# A helical minibinder against a sensory transduction regulator

The starting design is a 72-residue minibinder that lies across the strands of a sensory transduction regulator from Mycolicibacterium neoaurum.

Target sequence: MNLQERLAAVVEALLPATREEDGALTVHHDGTFASLRVVSVGEGLDMVSLNQILVWDQPLDDALRGIVAGHTRNTLLGTVSLIEKDESADVLLRYNFPASGLTDEALSTLIMMVLATGADVRRTLVA

Starting binder: RRLFEKLGLTEEQVRRLFFRAWRKVQGFPYPRKPKSKELLAEFLSEMGDAAEGMSEEEKEELFRELKELFNQ

Co-folded model of the target and the binder:
Amino acid sequence: MNLQERLAAVVEALLPATREEDGALTVHHDGTFASLRVVSVGEGLDMVSLNQILVWDQPLDDALRGIVAGHTRNTLLGTVSLIEKDESADVLLRYNFPASGLTDEALSTLIMMVLATGADVRRTLVA
Amino acid sequence: RRLFEKLGLTEEQVRRLFFRAWRKVQGFPYPRKPKSKELLAEFLSEMGDAAEGMSEEEKEELFRELKELFNQ
């Protein structure tokens, strides 16, 4: 079973997921949404790219920059960052990882830990 | 009360449609800088028939409601 099929099976066993027409999986977890997809970067080297929106279109000021910078430094599983627009930003968690050699159990555990991490970060942003 | 409710959508439906639009605009796994009008246009496209006949004022109100809904 290829990584795409393994990823779909693992994720669907964890939580409700939607298969998008471009092959991505969409999941909803604790107020966040994430997109997961496989990216092949070479033979035998397939990556999972996880992108989780935490808050959308927030005023971009020094307070937001400082909070996000703290999360960027302190988050082990993934990178919290801003997508800057003119006077606002979205905040997302991105985690791209090689997954060809992960067991289904390791893949499952990692994905749930990352999604939970993003949900925790979101709670600090909406509080 | 809220415009999306008058259009027959639940909060859950609106969040799902918003994320689909947002995801398409971002271009994952290789994200690009979004344009502000692009997200609204894609969201209206995801709404399909529910968006028919909306005035510009209604579109702006819908966008404000999306921001509140998603960030609460």
């Amino acid at each position: 079973m290829n990584l795409q099929e393994r990823l779909a099976a693992v994720v669907e066993a964890l939580l409700p997921a939607t298969r998008e027409e471009d092959g991505a999986l969409t999941v909803h977890h604790d107020g966040t949404f994430a997109s997961l997809r496989v990216v092949s970067v070479g033979e035998g080297l397939d990556m999972v790219s996880l992108n989780q929106i935490l808050v959308w279109d927030q005023p971009l000021d020094d307070a937001l920059r400082g909070i996000v910078a703290g999360h960027t430094r302190n988050t082990l599983l993934g990178t919290v960052s801003l997508i800057e627009k003119d006077e606002s930003a979205d905040v997302l968690l991105r985690y791209n990882f090689p997954a060809s050699g992960l067991t289904d159990e390791a893949l499952s555990t990692l994905i749930m830990m990352v999604l939970a991490t993003g949900a925790d970060v979101r709670r600090t942003l909406v509080a | 009360r809220r415009l999306f409710e008058k259009l027959g959508l639940t909060e859950e439906q609106v969040r799902r449609l918003f994320f689909r639009a947002w995801r398409k605009v971002q271009g994952f796994p290789y994200p690009r800088k979004p344009k502000s009008k692009e997200l609204l246009a894609e969201f209206l496209s995801e709404m399909g028939d529910a968006a028919e006949g909306m005035s510009e004022e209604e579109k702006e109100e819908l966008f404000r409601e999306l921001k509140e809904l998603f960030n609460q």

The binder's second helix rests Phe18, Phe19 and Trp22 around target Ile53, and the following loop reaches target Asn51 and Arg94. Its third and fourth helices gather around target Trp56. All structures and binding effects described here are computed, not measured. Each variant is made from, and compared with, the best design so far, called the template.

## Contacts around target Trp56 and Asp90

K67L replaces a binder lysine that lies against target Trp56 and forms a salt bridge with target Asp57. Following this mutation, predicted binding is reduced. Leucine still touches both residues but cannot pair with the carboxylate, which probably accounts for the loss.

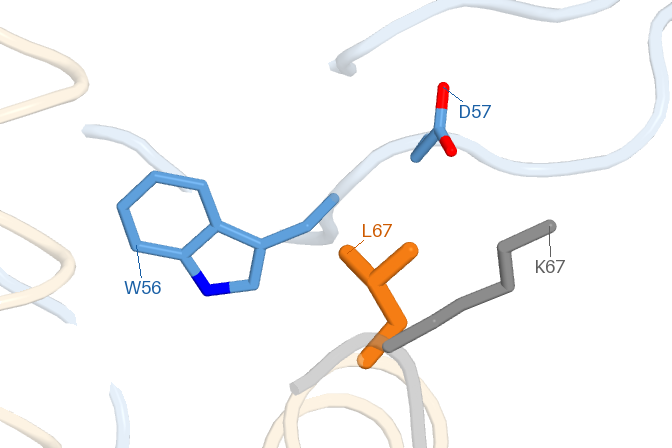
K67L beside target Trp56 and Asp57, with the old side chain gray, the new one orange and target residues blue. The close-ups each come from a single predicted structure, whose polar contacts are dashed; a bond that most other predictions lack is treated as absent in the text.

R20D/W22H alters an arginine paired with target Glu20 and a tryptophan that touches target Ile53 and hydrogen-bonds to Asp90. The computed result is a large loss of binding relative to the template. No reliable pose emerges; charge repulsion and reduced hydrophobic surface are both possible causes.

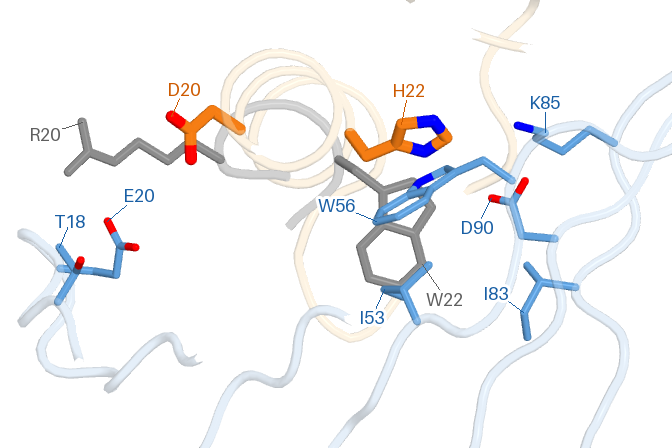
R20D/W22H with target Glu20, Ile53 and Asp90.

W22F/Q26Y/Y30T changes the same tryptophan, a glutamine that grazes target Ile83 and Asp90, and a tyrosine that grazes target Val39. It would seem that these mutations leave predicted affinity higher, and the variant becomes the template. Binder Phe22 meets target Ile53 and Trp56, while binder Tyr26 rests on target Ile83 and hydrogen-bonds to Lys85 and Asp90. The threonine makes little contact. Fuller coverage of the strands may explain the gain, though no mutation is isolated.

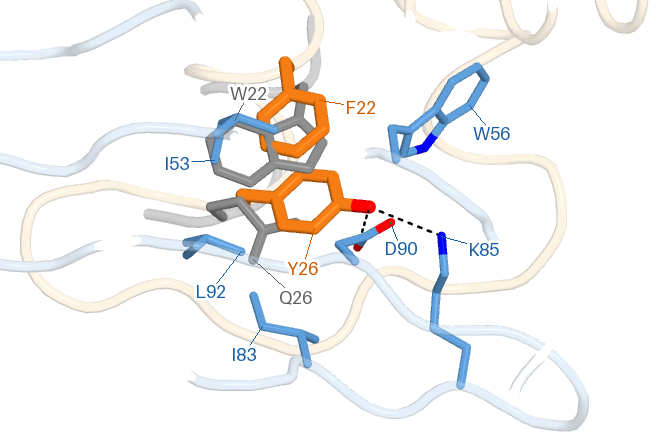
W22F/Q26Y among target Ile53, Trp56, Ile83, Lys85 and Asp90.

R20H/K67H replaces an arginine now without a steady partner and the lysine paired with target Asp57. Where these mutations are made, modelled affinity slips. Binder His20 only brushes the target, and binder His67 hydrogen-bonds to the backbone of target Asp57, plausibly a poor substitute for the salt bridge.

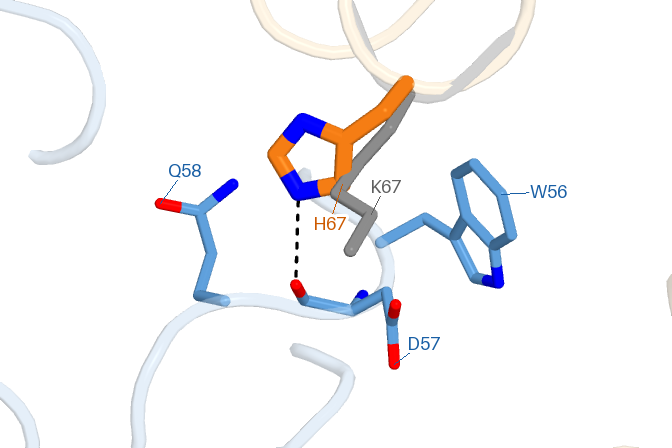
K67H beside target Trp56, Asp57 and Gln58.

Y26H/E46D/E68R changes the tyrosine spanning target Ile83, Lys85 and Asp90, plus two glutamates lacking steady target contacts. With these introduced, predicted affinity falls sharply. Binder His26 keeps the bond to target Asp90 but not to Lys85, and the neighbouring binder loop loses contacts. The histidine is the likeliest cause, since the other two positions remain disengaged.

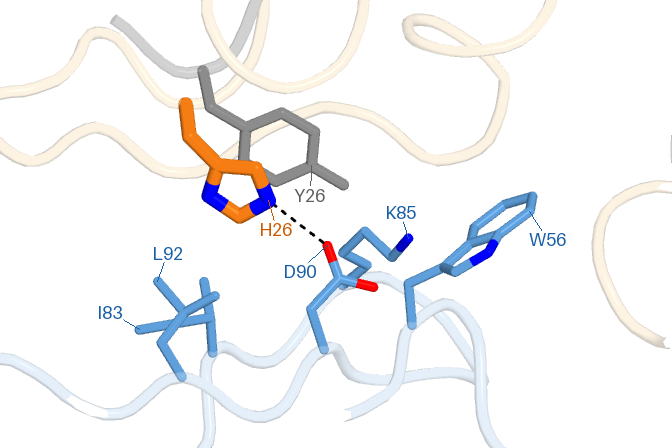
Y26H with target Ile83, Lys85 and Asp90.

## The hydrophobic surface at target Phe33 and Ile53

F19A/F70L/Q72Y alters three contacts: binder Phe19 covers target Thr26 and Phe33 through Ser35, binder Phe70 touches target Phe33, Ile53, Val55 and Trp56, and the backbone of binder Gln72 bonds to target Arg122. Following these mutations, predicted binding is essentially unaltered, and the template stays. The binder shifts and the smaller side chains touch less, but its Tyr72 settles against target Val55, Trp56 and Arg122, and its Arg16 pairs with target Glu20. These additions may offset the missing rings.

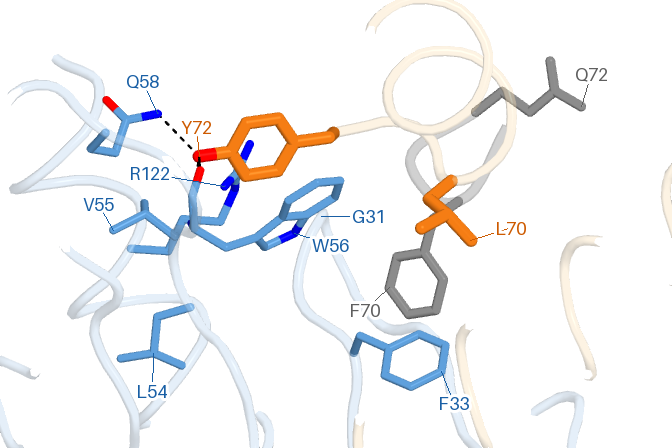
F70L/Q72Y near target Val55, Trp56 and Arg122, with the old binder laid onto the new pose.

F19W/F70G enlarges one of those two rings on target Phe33 and removes the other. When binding is modelled, the result is a large loss. The binder cannot be placed with confidence, so crowding by tryptophan and a cavity or weakened helix at glycine remain conjectures.

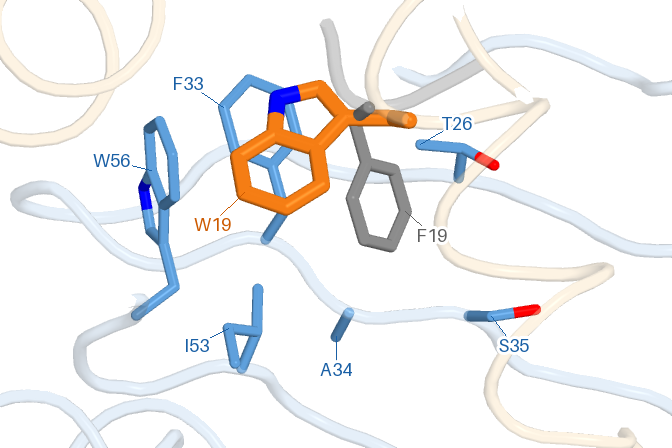
F19W with target Thr26, Phe33 and Ile53.

F70V changes only the ring lying between target Phe33 and Trp56. It appears to leave predicted affinity lower. Valine retains target Ile53 and Trp56 but loses Phe33, Val55 and a backbone bond to Arg122, suggesting that it is too short to span this patch.

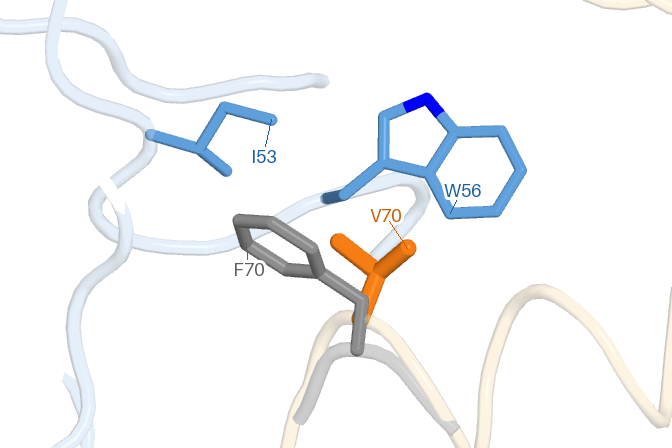
F70V beside target Ile53 and Trp56, with the old binder laid onto the new pose.

R15T/Y26H replaces an arginine resting on target Phe33 and the tyrosine over target Ile83. Where this pair is introduced, expected affinity slips. Threonine still touches target Phe33, whereas histidine keeps only a hydrogen bond to target Asp90. Lost packing at binder position 26 may contribute.

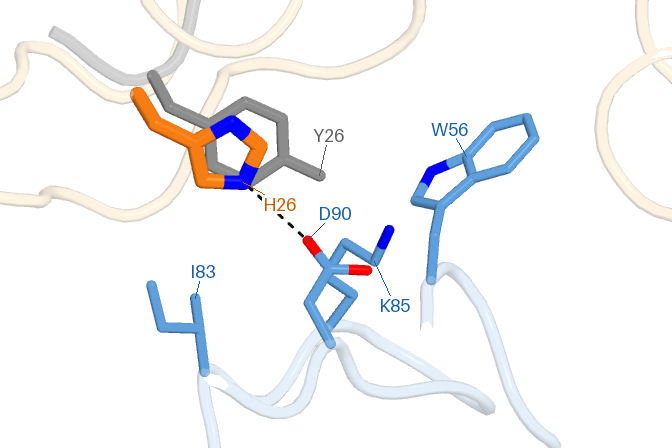
Y26H near target Ile83, Lys85 and Asp90.

## The aromatic core and its polar borders

K67D/N71D changes the lysine paired with target Asp57 and an asparagine bonded to the backbone of target Trp56. With both introduced, predicted affinity falls steeply. There is no dependable pose, but two new carboxylates near target Asp57 would probably be repelled.

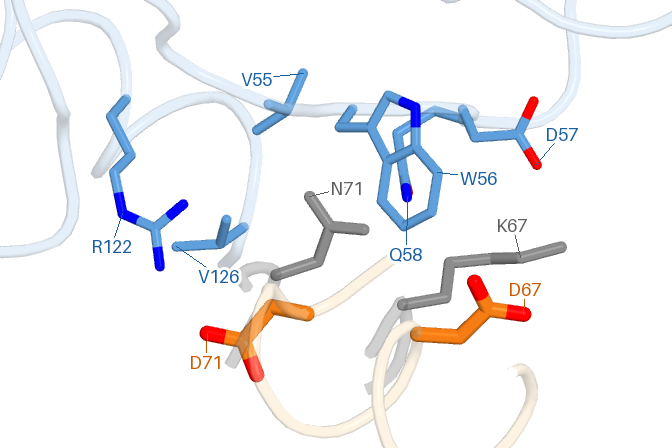
K67D/N71D near target Trp56, Asp57 and Gln58, with the variant laid onto the earlier design's pose.

F18I/P31K/F70L replaces two rings touching target Trp56 and a loop proline lying on target Ile83, Leu92 and Arg94. Following these mutations, predicted binding is greatly reduced. No trustworthy contacts are available to explain this, though thinner packing and a looser loop are plausible.

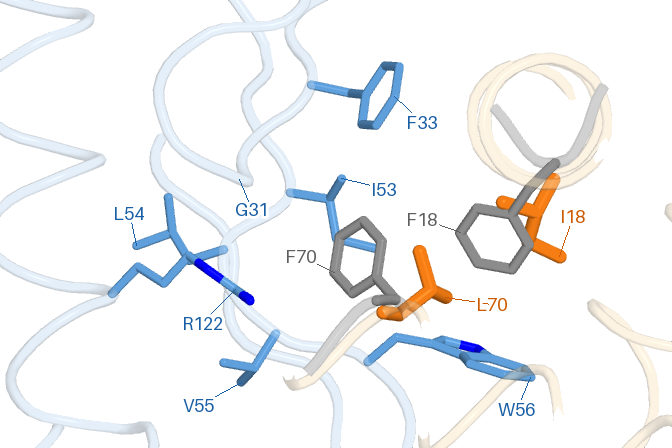
F18I/F70L with target Phe33, Ile53 and Trp56.

R15E/F28Q alters the arginine on target Phe33 and a loop phenylalanine covering target Ser35, Asn51 and Ile53. The computed outcome for binding is a large loss against the template. Glutamate still touches target Phe33, but glutamine gives up the ring's packing and makes only a backbone bond to target Arg94. Either the uncovered surface or the charge reversal could be responsible.

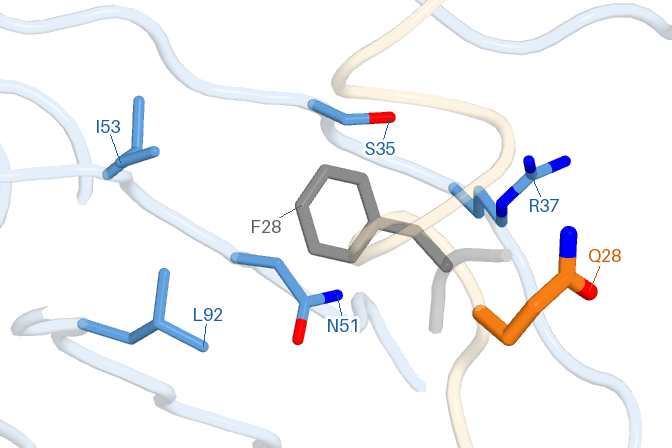
F28Q beside target Ser35, Asn51 and Ile53.

R15D/F19M/N71S changes two residues on target Phe33 and the asparagine bonded to target Trp56. It would seem to leave predicted affinity far lower. The pose is uncertain, and the effect cannot be divided among the three mutations.

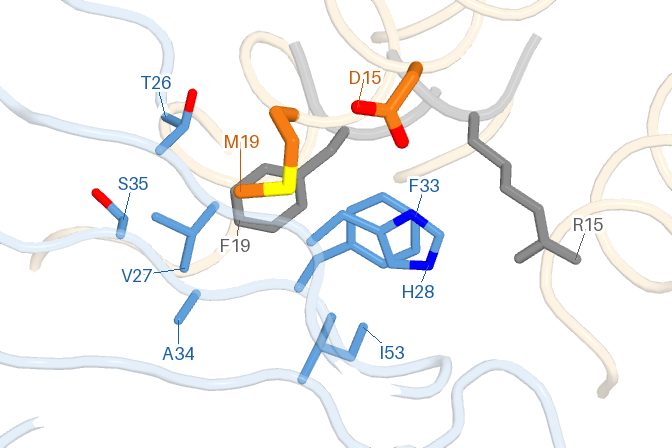
R15D/F19M near target Thr26, Phe33 and Ser35.

L39N/A41E/E68R replaces a leucine touching target Trp56 and two residues without steady target contacts. Where these mutations are made, modelled affinity is roughly preserved, and the template is kept. Asparagine still reaches target Trp56, suggesting that binder position 39 tolerates varied chemistry.

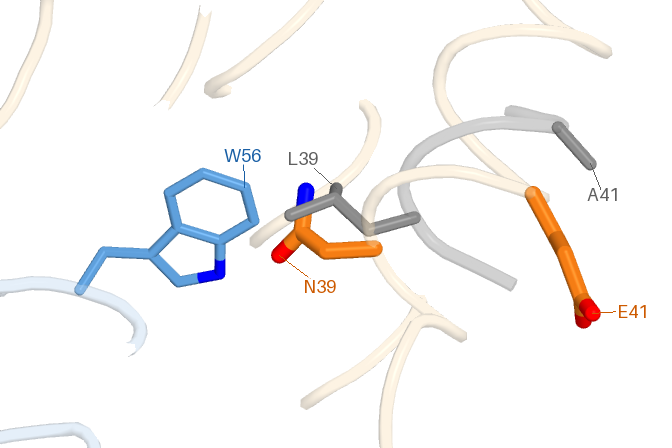
L39N/A41E with target Trp56.

F70E substitutes glutamate for the ring contacting target Phe33, Ile53, Val55 and Trp56. With it introduced, predicted affinity drops markedly. Contacts with target Ile53 and Val55 disappear, and taking a charge out of water into this hydrophobic patch is probably costly.

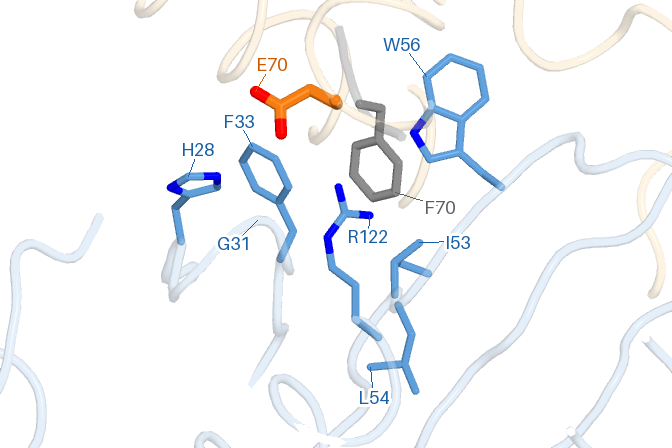
F70E among target Phe33, Ile53, Trp56 and Arg122.

F18Y/R20E/K67Y changes a ring on target Trp56, the unpartnered arginine and the lysine paired with target Asp57. Following these mutations, computed binding is much reduced. Binder Tyr18 keeps its contact, but binder Glu20 approaches the target's own Glu20, and binder Tyr67 trades the salt bridge for a hydrogen bond to target Gln58. Both electrostatic changes are likely unfavorable.

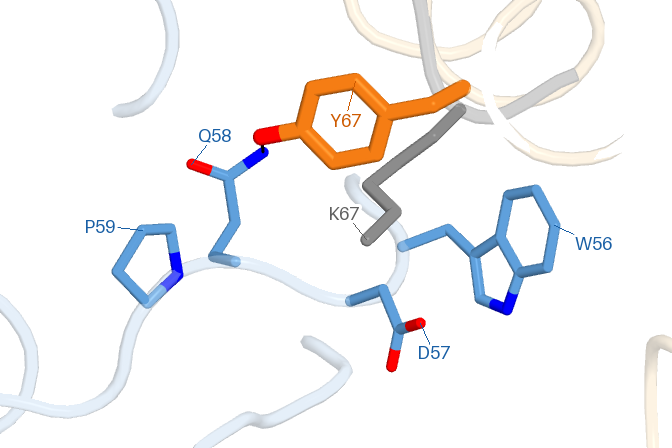
K67Y beside target Trp56, Asp57 and Gln58.

F19L replaces only the ring over target Thr26, Phe33, Ala34 and Ser35. Examined for binding, the variant shows a large predicted loss. Leucine reaches only target Thr26 and Phe33, and the binder shifts. The flat ring probably helps seat the helix; the earlier tolerance of alanine came with other mutations that may have compensated.

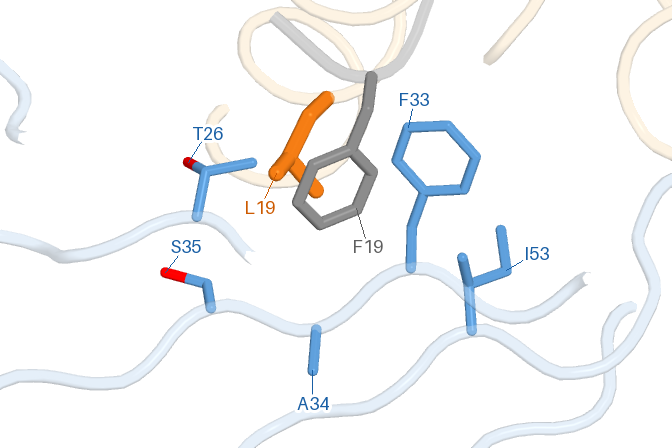
F19L with target Thr26, Phe33, Ala34 and Ser35.

## The flanks of the interface

Y26M replaces the tyrosine that rests on target Ile83 and hydrogen-bonds to Lys85 and Asp90. It would seem to leave predicted affinity higher, and this variant becomes the template. Methionine keeps the contact with target Ile83 without either bond. Meanwhile binder Phe22 gains target Asp90 and Leu92, and binder Arg20 pairs again with target Glu20. A flexible nonpolar chain may let its neighbours settle better, and the hydrogen bonds appear dispensable.

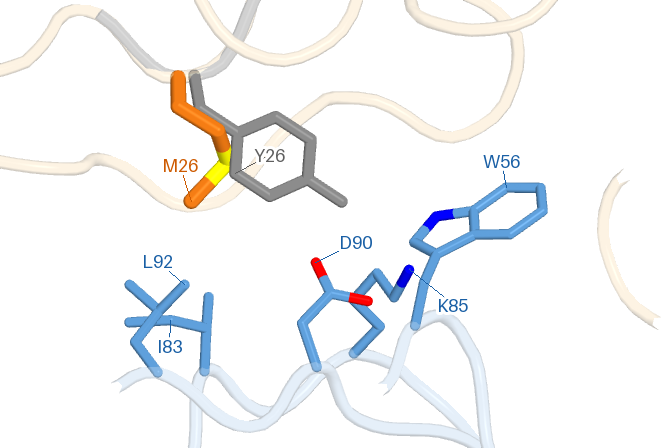
Y26M among target Ile83, Lys85, Asp90 and Leu92.

R15K/L39F changes the arginine on target Phe33, now close to the like-charged target Arg122, and the leucine on target Trp56. Where both mutations are made, predicted affinity climbs, and they are carried forward. Each new residue keeps its packing partner, while binder Phe63 and Phe70 gain target Asp57 and Leu54, respectively. Eased repulsion or fuller packing around target Trp56 could explain the gain.

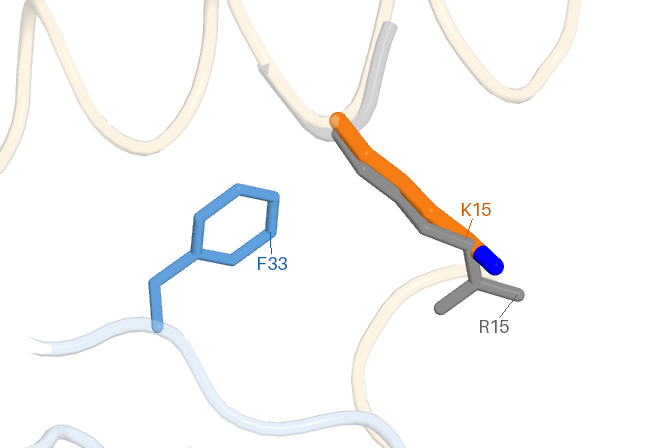
R15K beside target Phe33.

## The interface as a whole

The best design carries R15K/W22F/Q26M/Y30T/L39F relative to the start and is predicted to bind far better, in a confidently modelled pose.

Final binder: RRLFEKLGLTEEQVKRLFFRAFRKVMGFPTPRKPKSKEFLAEFLSEMGDAAEGMSEEEKEELFRELKELFNQ

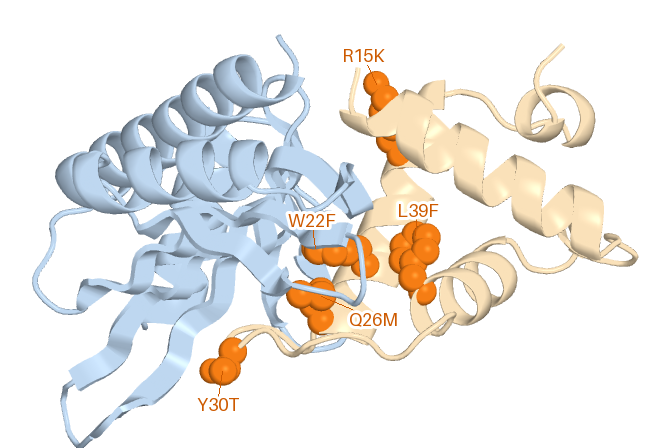
The final complex, with the target pale blue, the binder pale orange and side chains that differ from the start as orange spheres.

The predictions favor an aromatic core: binder Phe19 over target Thr26 and Phe33 through Ser35, and binder Phe70 between target Phe33 and Trp56. Beside it, they favor binder Lys67 paired with target Asp57, and methionine at binder position 26 against target Ile83.

Support for binder Phe18, Phe22 and Phe39 around target Trp56, for Phe28 and Pro31 in the binder loop, and for binder Lys15 is less direct, since it comes from combined mutations. The predictions disfavor shrinking binder Phe19 or Phe70 without compensating contacts, placing glutamate at position 70, or giving up the Lys67 salt bridge. Histidine at binder position 26 and acidic residues at 15, 20, 67 or 71 also look best avoided, although each appears only alongside other mutations.